The target is an M35 family metallo-endopeptidase.

Target sequence: MLRLASLCVLLLYAGLPAAANERYAGCNAEQTKIIDEALATAKDLTLKAAVAVGDTPDYQRWFGSYSDANAERVRASLKSVVTALRGGAVTAQCDRVSQRGCNAGEYAWVFANQPYLMHLCPAFFTLPPLTALRPGDRRSDNGTLEGTIVHEVSHFLHVADTEDHCYSRTECARMAQRDARRAIENADSYQYFTEDVTYFARQPTGDKPPAAMRSDR

Starting minibinder sequence: MDPETERAFRRLMAAYRRQIATLSALKAKFAGNEELVRRLHRQIMEVYEKLFEAQEELIRRKKASQ

Every structure and binding outcome described here is computed, not measured.

## Variant 1: E35P

Binder Glu35, in helix 2, has no steady contact with the target. With E35P, predicted binding is about the same, and the starting design remains the reference. Proline also stays off the target, and although it often disrupts helices, it appears tolerated here.

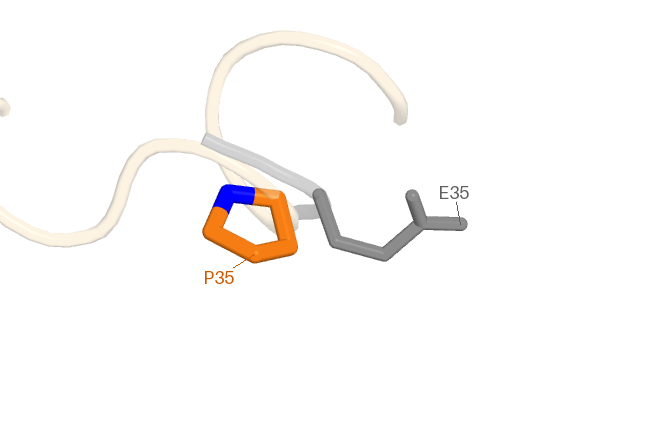
E35P is shown with the old side chain gray and the new one orange; target residues, blue when drawn, are too distant to appear. Dashes in these pictures mark polar contacts in a single prediction; some don't hold up in repeat predictions, and the text doesn't count them.

## Variant 2: Q43R

Q43R replaces a helix 2 glutamine that has no regular partner on the target. The variant is predicted to bind much like the reference and is not kept. The binder shifts its position, but the arginine finds no partner either, which probably leaves its charge unused.

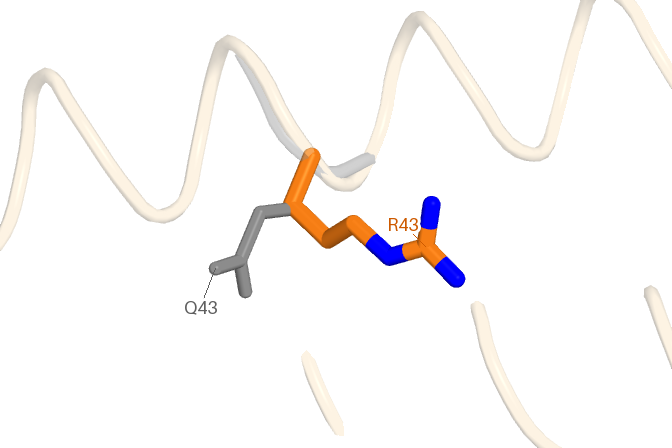
Q43R is shown with the old binder laid onto the new pose.

## Variant 3: Q66H

Q66H alters the binder's last residue, a loop glutamine without lasting target contact. Predicted binding is essentially unchanged, so the reference stands. Histidine likewise does not engage the target.

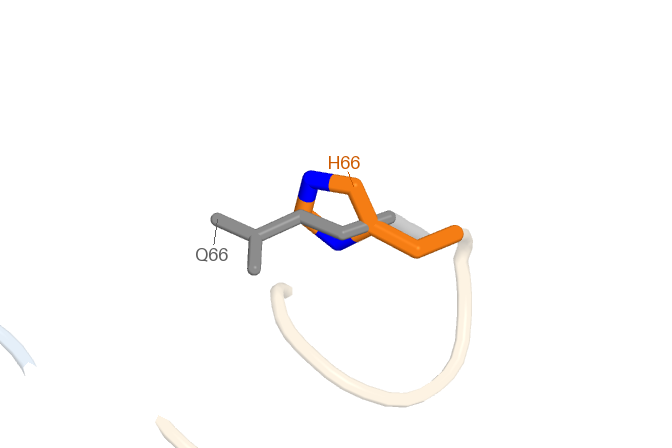
Q66H appears with the old binder superimposed on the new pose.

## Variant 4: Y48E

Binder Tyr48, in helix 2, rests against target Leu47, Lys48 and Val51. With Y48E, the design is predicted to bind far worse and is discarded. No reliable bound arrangement emerges. The ring probably covers a nonpolar patch that a charged carboxylate suits poorly, even with a lysine nearby.

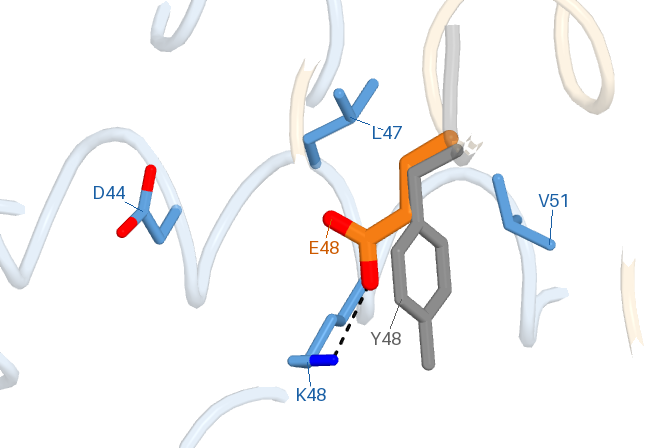
Y48E is shown with target Asp44, Leu47, Lys48 and Val51.

## Variant 5: Y48E/F52V/K63Y

This variant combines Y48E with F52V and K63Y, all in helix 2. Binder Tyr48 covers target Leu47, Lys48 and Val51; binder Phe52 meets target Leu47, Ala50, Val51 and Lys79; and binder Lys63 forms a salt bridge with target Glu72. Predicted binding is far worse, and the reference stays. The binder cannot be placed with confidence. Y48E alone could explain this, so the other changes cannot be judged.

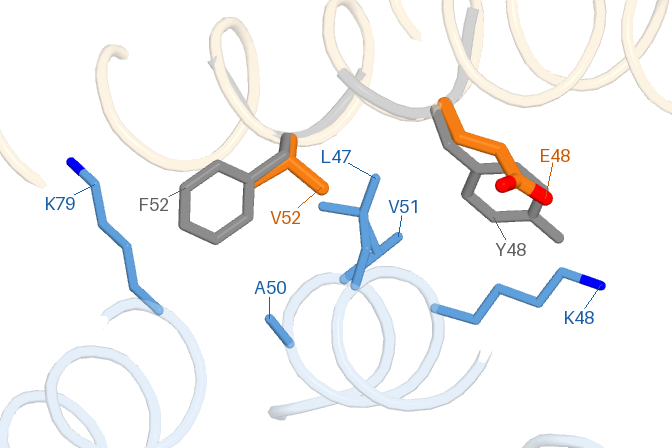
Y48E/F52V is laid onto the earlier pose, beside target Leu47, Lys48, Ala50, Val51 and Lys79.

## Variant 6: E49W/F52V/I59V

E49W/F52V/I59V alters helix 2, where Glu49 touches target Leu47 and pairs with target Arg86, Phe52 lies against target Leu47, Ala50, Val51 and Lys79, and Ile59 meets target Arg75. The variant is predicted to bind about as well as the reference and is not adopted.

In a shifted pose, Trp49 contacts target Leu47, Lys79, Val82 and Arg86, Val52 retains only target Leu47 and Lys79, and Val59 meets target Glu72. Binder Glu46 now pairs with target Arg86, and binder Gln55 leans on target Arg75. These gains may offset the smaller side chain at position 52.

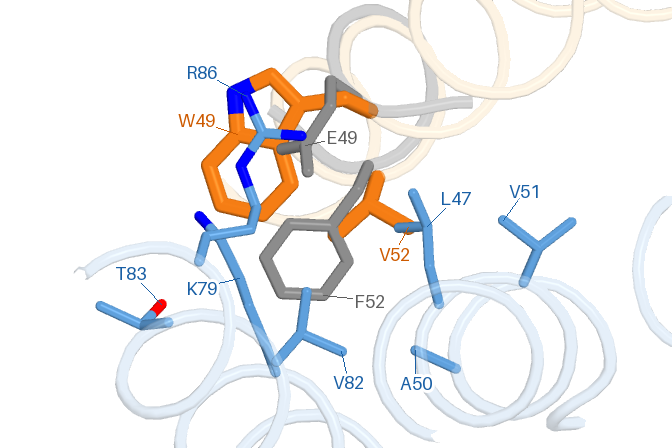
E49W/F52V is shown near target Leu47, Lys79, Val82 and Arg86, with the old binder laid onto the new pose.

## Variant 7: S24E

S24E replaces a helix 1 serine that has no steady target contact. This design is predicted to bind better and becomes the reference. Glu24 only grazes target Lys48, so the gain may reflect general charge attraction more than a fixed salt bridge.

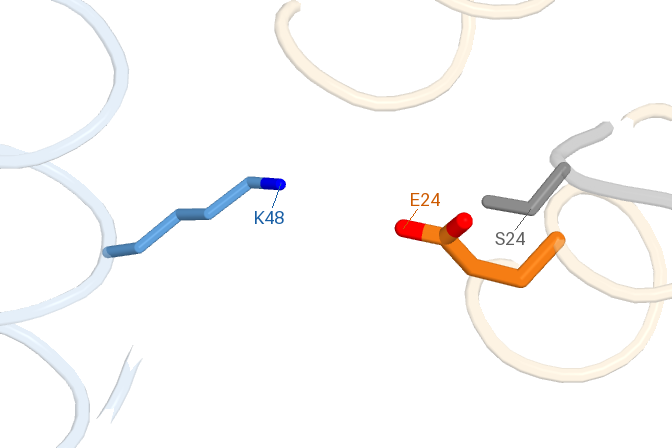
S24E is shown with target Lys48.

## Variant 8: E56K

E56K reverses the charge of a helix 2 glutamate that forms a salt bridge with target Arg75. Predicted binding holds level, and the change is dropped. Lys56 has no consistent partner, while binder Glu49 and Glu53 pair with target Lys79 and Glu49 leaves target Leu47. The new bridges may compensate for the lost one.

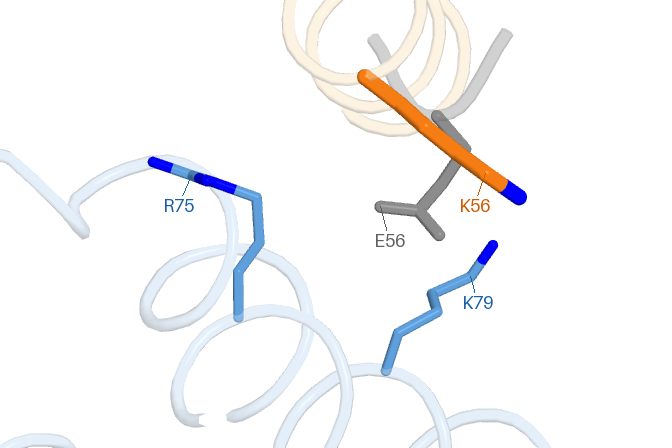
E56K appears with target Arg75 and Lys79.

## Variant 9: E35P

E35P recurs, now alongside Glu24, with binder Glu35 still lacking a target partner. Again the variant is predicted to bind no better or worse, and it is not kept. Proline remains outside the interface.

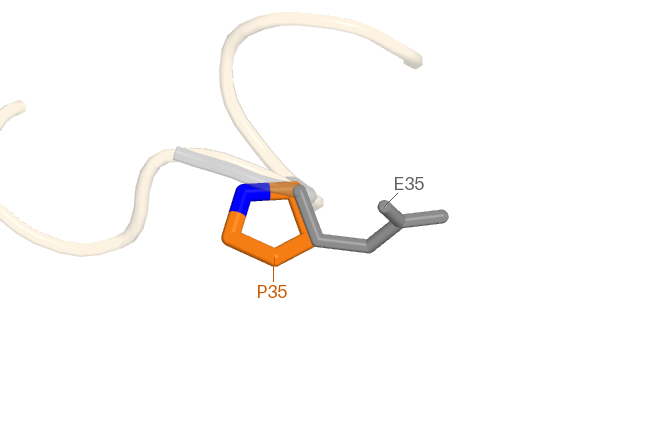
E35P is shown with no target residue in range.

## Variant 10: N33D

N33D puts a charge on a binder loop residue with no stable target contact. The prediction hardly moves, leaving the reference in place. Aspartate also lacks a partner, which probably explains the indifference.

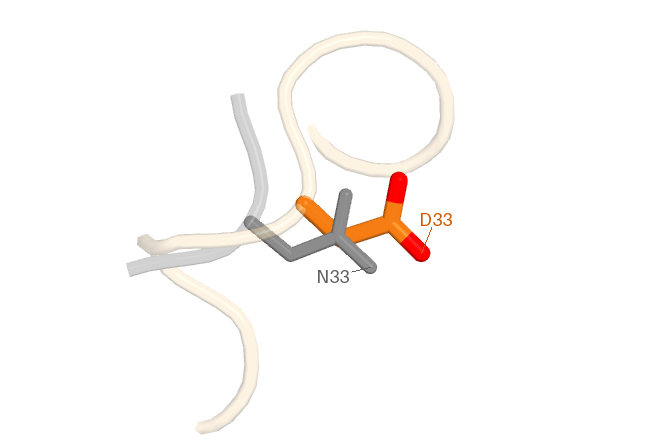
N33D is shown with no target residue close enough to draw.

## Variant 11: H41Y/M45T/Y48W

H41Y/M45T/Y48W alters successive turns of helix 2. His41 hydrogen-bonds to target Asp44, Met45 lies across target Asp44, Leu47 and Lys48, and Tyr48 covers target Leu47, Lys48 and Val51. The combination is predicted to bind far worse and is rejected.

Tyr41 keeps the hydrogen bond and rests against Asp44, and Trp48 keeps the tyrosine's partners, but Thr45 only brushes target Asp44 and Leu47. Lost methionine packing is a plausible cause, although the larger rings may also fit poorly.

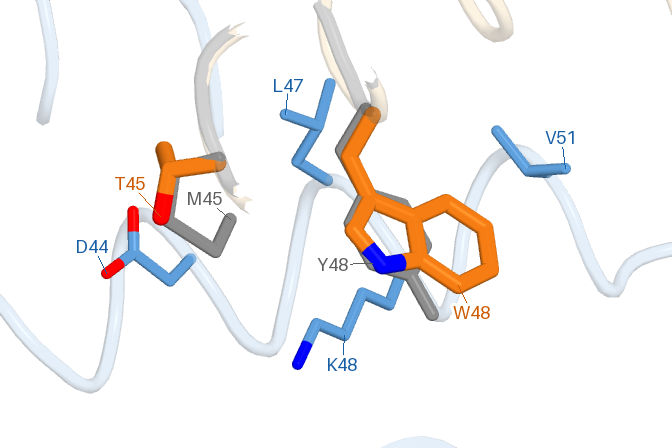
M45T/Y48W is shown with target Asp44, Leu47, Lys48 and Val51, the old binder overlaid on the new pose.

## Variant 12: R17Y/F52L/E56I

R17Y/F52L/E56I spans both binder helices. Arg17 in helix 1 grazes target Val51; in helix 2, Phe52 meets target Leu47, Ala50, Val51 and Lys79, and Glu56 pairs with target Arg75. Better binding is predicted, and all three changes enter the reference.

Tyr17 still only skims Val51. Leu52 keeps the phenylalanine's partners and adds Arg75, which binder Ile59 no longer touches. Ile56 gives up the salt bridge and rests on target Lys79. Aliphatic side chains may suit the hydrocarbon stems of these basic residues, but no single change can be credited.

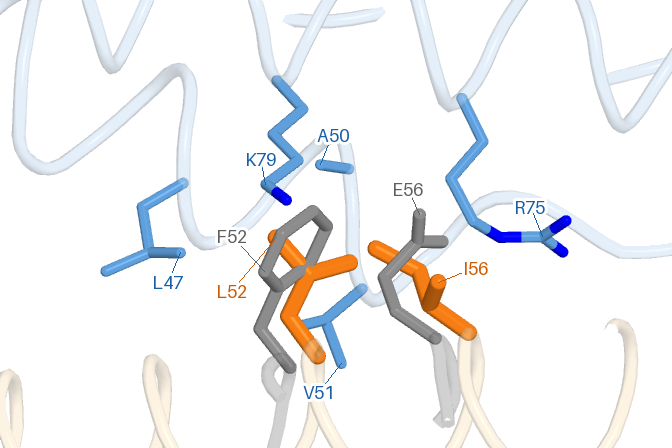
F52L/E56I is shown with target Leu47, Ala50, Val51, Arg75 and Lys79.

## Variant 13: K63R

K63R replaces the helix 2 lysine that pairs with target Glu72. The variant is predicted to bind comparably, so lysine stays. Arginine preserves the salt bridge, and binder Ile59 regains target Arg75. Either positive side chain appears to serve.

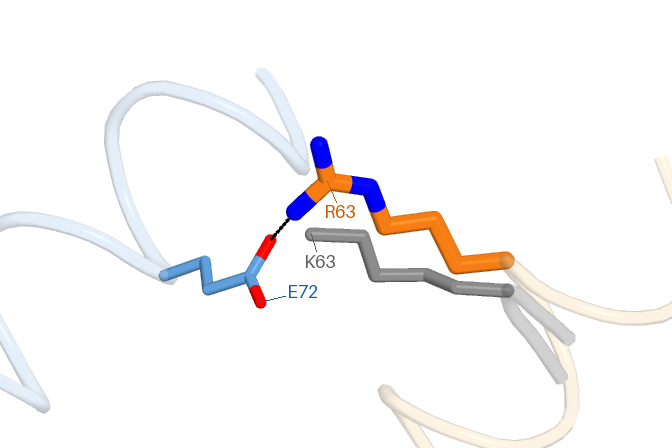
K63R appears with target Glu72.

## Variant 14: M13N

M13N replaces a helix 1 methionine without lasting target contact. The design is predicted to bind better and takes over as the reference. Asn13 does not engage the target either, though binder Met1 gains a backbone hydrogen bond to target Asp68. Local contacts do not explain the gain, which may be indirect.

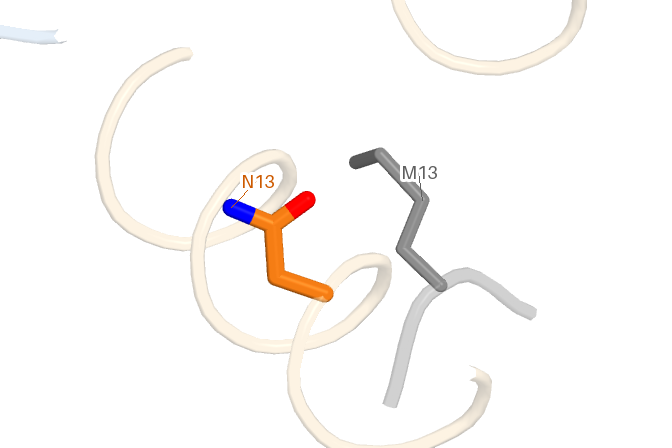
M13N is shown with no target residue in range.

## Variant 15: K63Y

K63Y removes the helix 2 charge that pairs with target Glu72. Predicted binding stays about even, and the change is not retained. Tyr63 lightly touches target Asp68, while target Arg75 gains packing from binder Phe9 and a hydrogen bond from binder Gln55. The salt bridge seems dispensable, or else compensated.

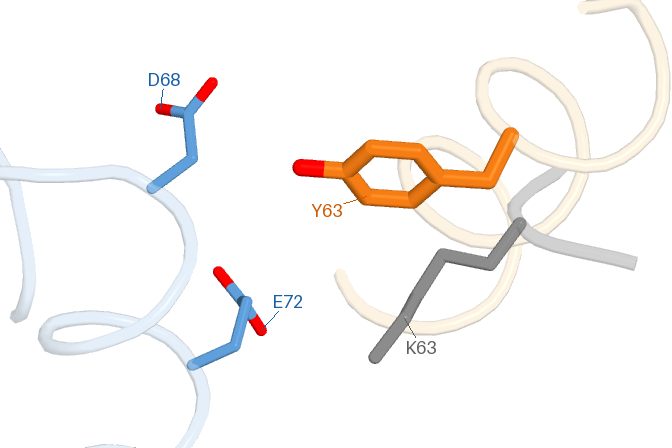
K63Y is shown with target Asp68 and Glu72.

## Variant 16: Y48D/E49Y/L52W

Y48D/E49Y/L52W changes three helix 2 residues that touch target Leu47. Tyr48 also meets target Lys48 and Val51, Glu49 pairs with target Arg86, and Leu52 reaches target Ala50, Val51, Arg75 and Lys79. Far worse binding is predicted, and the reference is unchanged. No dependable complex emerges. As with Y48E, an acid facing the nonpolar patch is the likely problem, though Trp52 might add crowding.

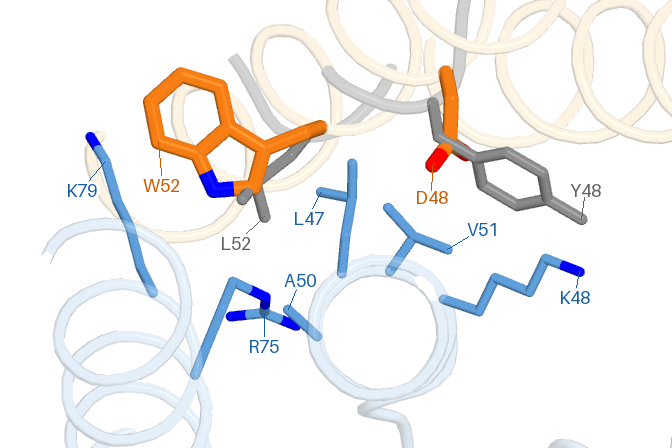
Y48D/L52W is laid onto the earlier pose, with target Leu47, Lys48, Ala50, Val51, Arg75 and Lys79.

## Variant 17: E49Y

E49Y alone replaces the helix 2 glutamate that touches target Leu47 and pairs with target Arg86. The variant is predicted to bind about equally well and is not carried forward. The pose moves, and Tyr49 lies against both residues. Binder Glu46 takes over the Arg86 bridge, while binder Glu53 loses its bridge to target Lys79. These exchanges appear to balance, suggesting that E49Y alone does not explain variant 16.

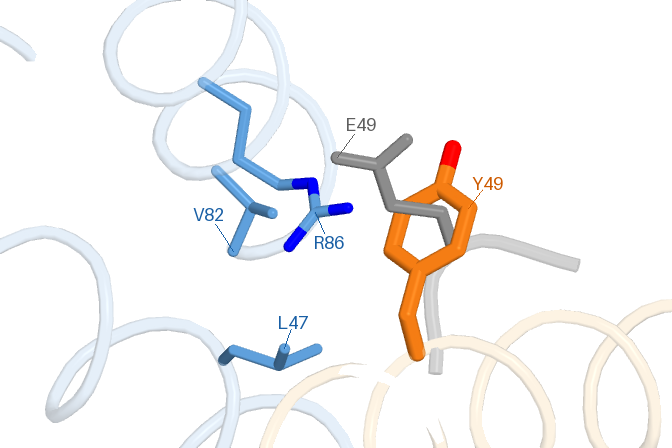
E49Y is shown with target Leu47, Val82 and Arg86.

## The resulting design and the target's preferences

The best design is variant 14, which carries M13N/R17Y/S24E/F52L/E56I and is predicted to bind far better than the start, with a confidently modelled interface.

Final sequence: MDPETERAFRRLNAAYYRQIATLEALKAKFAGNEELVRRLHRQIMEVYEKLLEAQIELIRRKKASQ

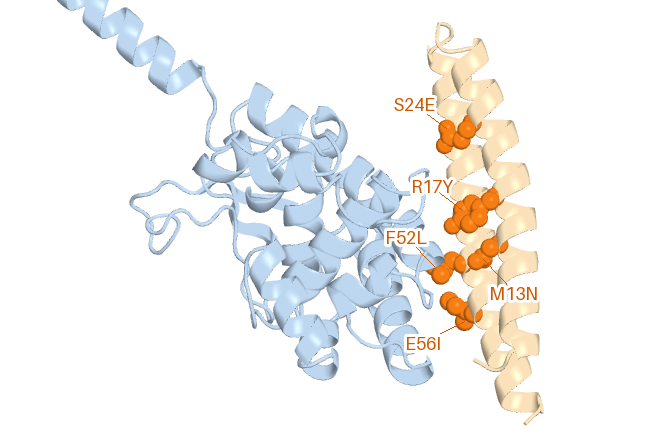
The final complex shows the target in pale blue, the binder in pale orange and the changed side chains as orange spheres.

The predictions favor a binder helix that lays nonpolar side chains over target Leu47, Ala50, Val51 and the neighboring lysine and arginine stems. On the binder, this means a long methionine at 45, tyrosine at 48, leucine at 51 and a hydrophobic residue at 52, where leucine is favored in combination with Ile56 and Tyr17. Hydrogen bonds flank this core, from binder His41 to target Asp44 and from binder Gln55 to the backbone of target Val51. In helix 1, the predictions favor glutamate at 24, near target Lys48, and asparagine at 13, for unclear reasons.

The salt bridges appear more negotiable: binder position 49 accepts an aromatic residue, and position 63 accepts arginine or tyrosine, with little change in predicted binding. The clearest thing to avoid is an acid in place of binder Tyr48. The predictions also disfavor shortening binder Met45 while enlarging the rings at 41 and 48.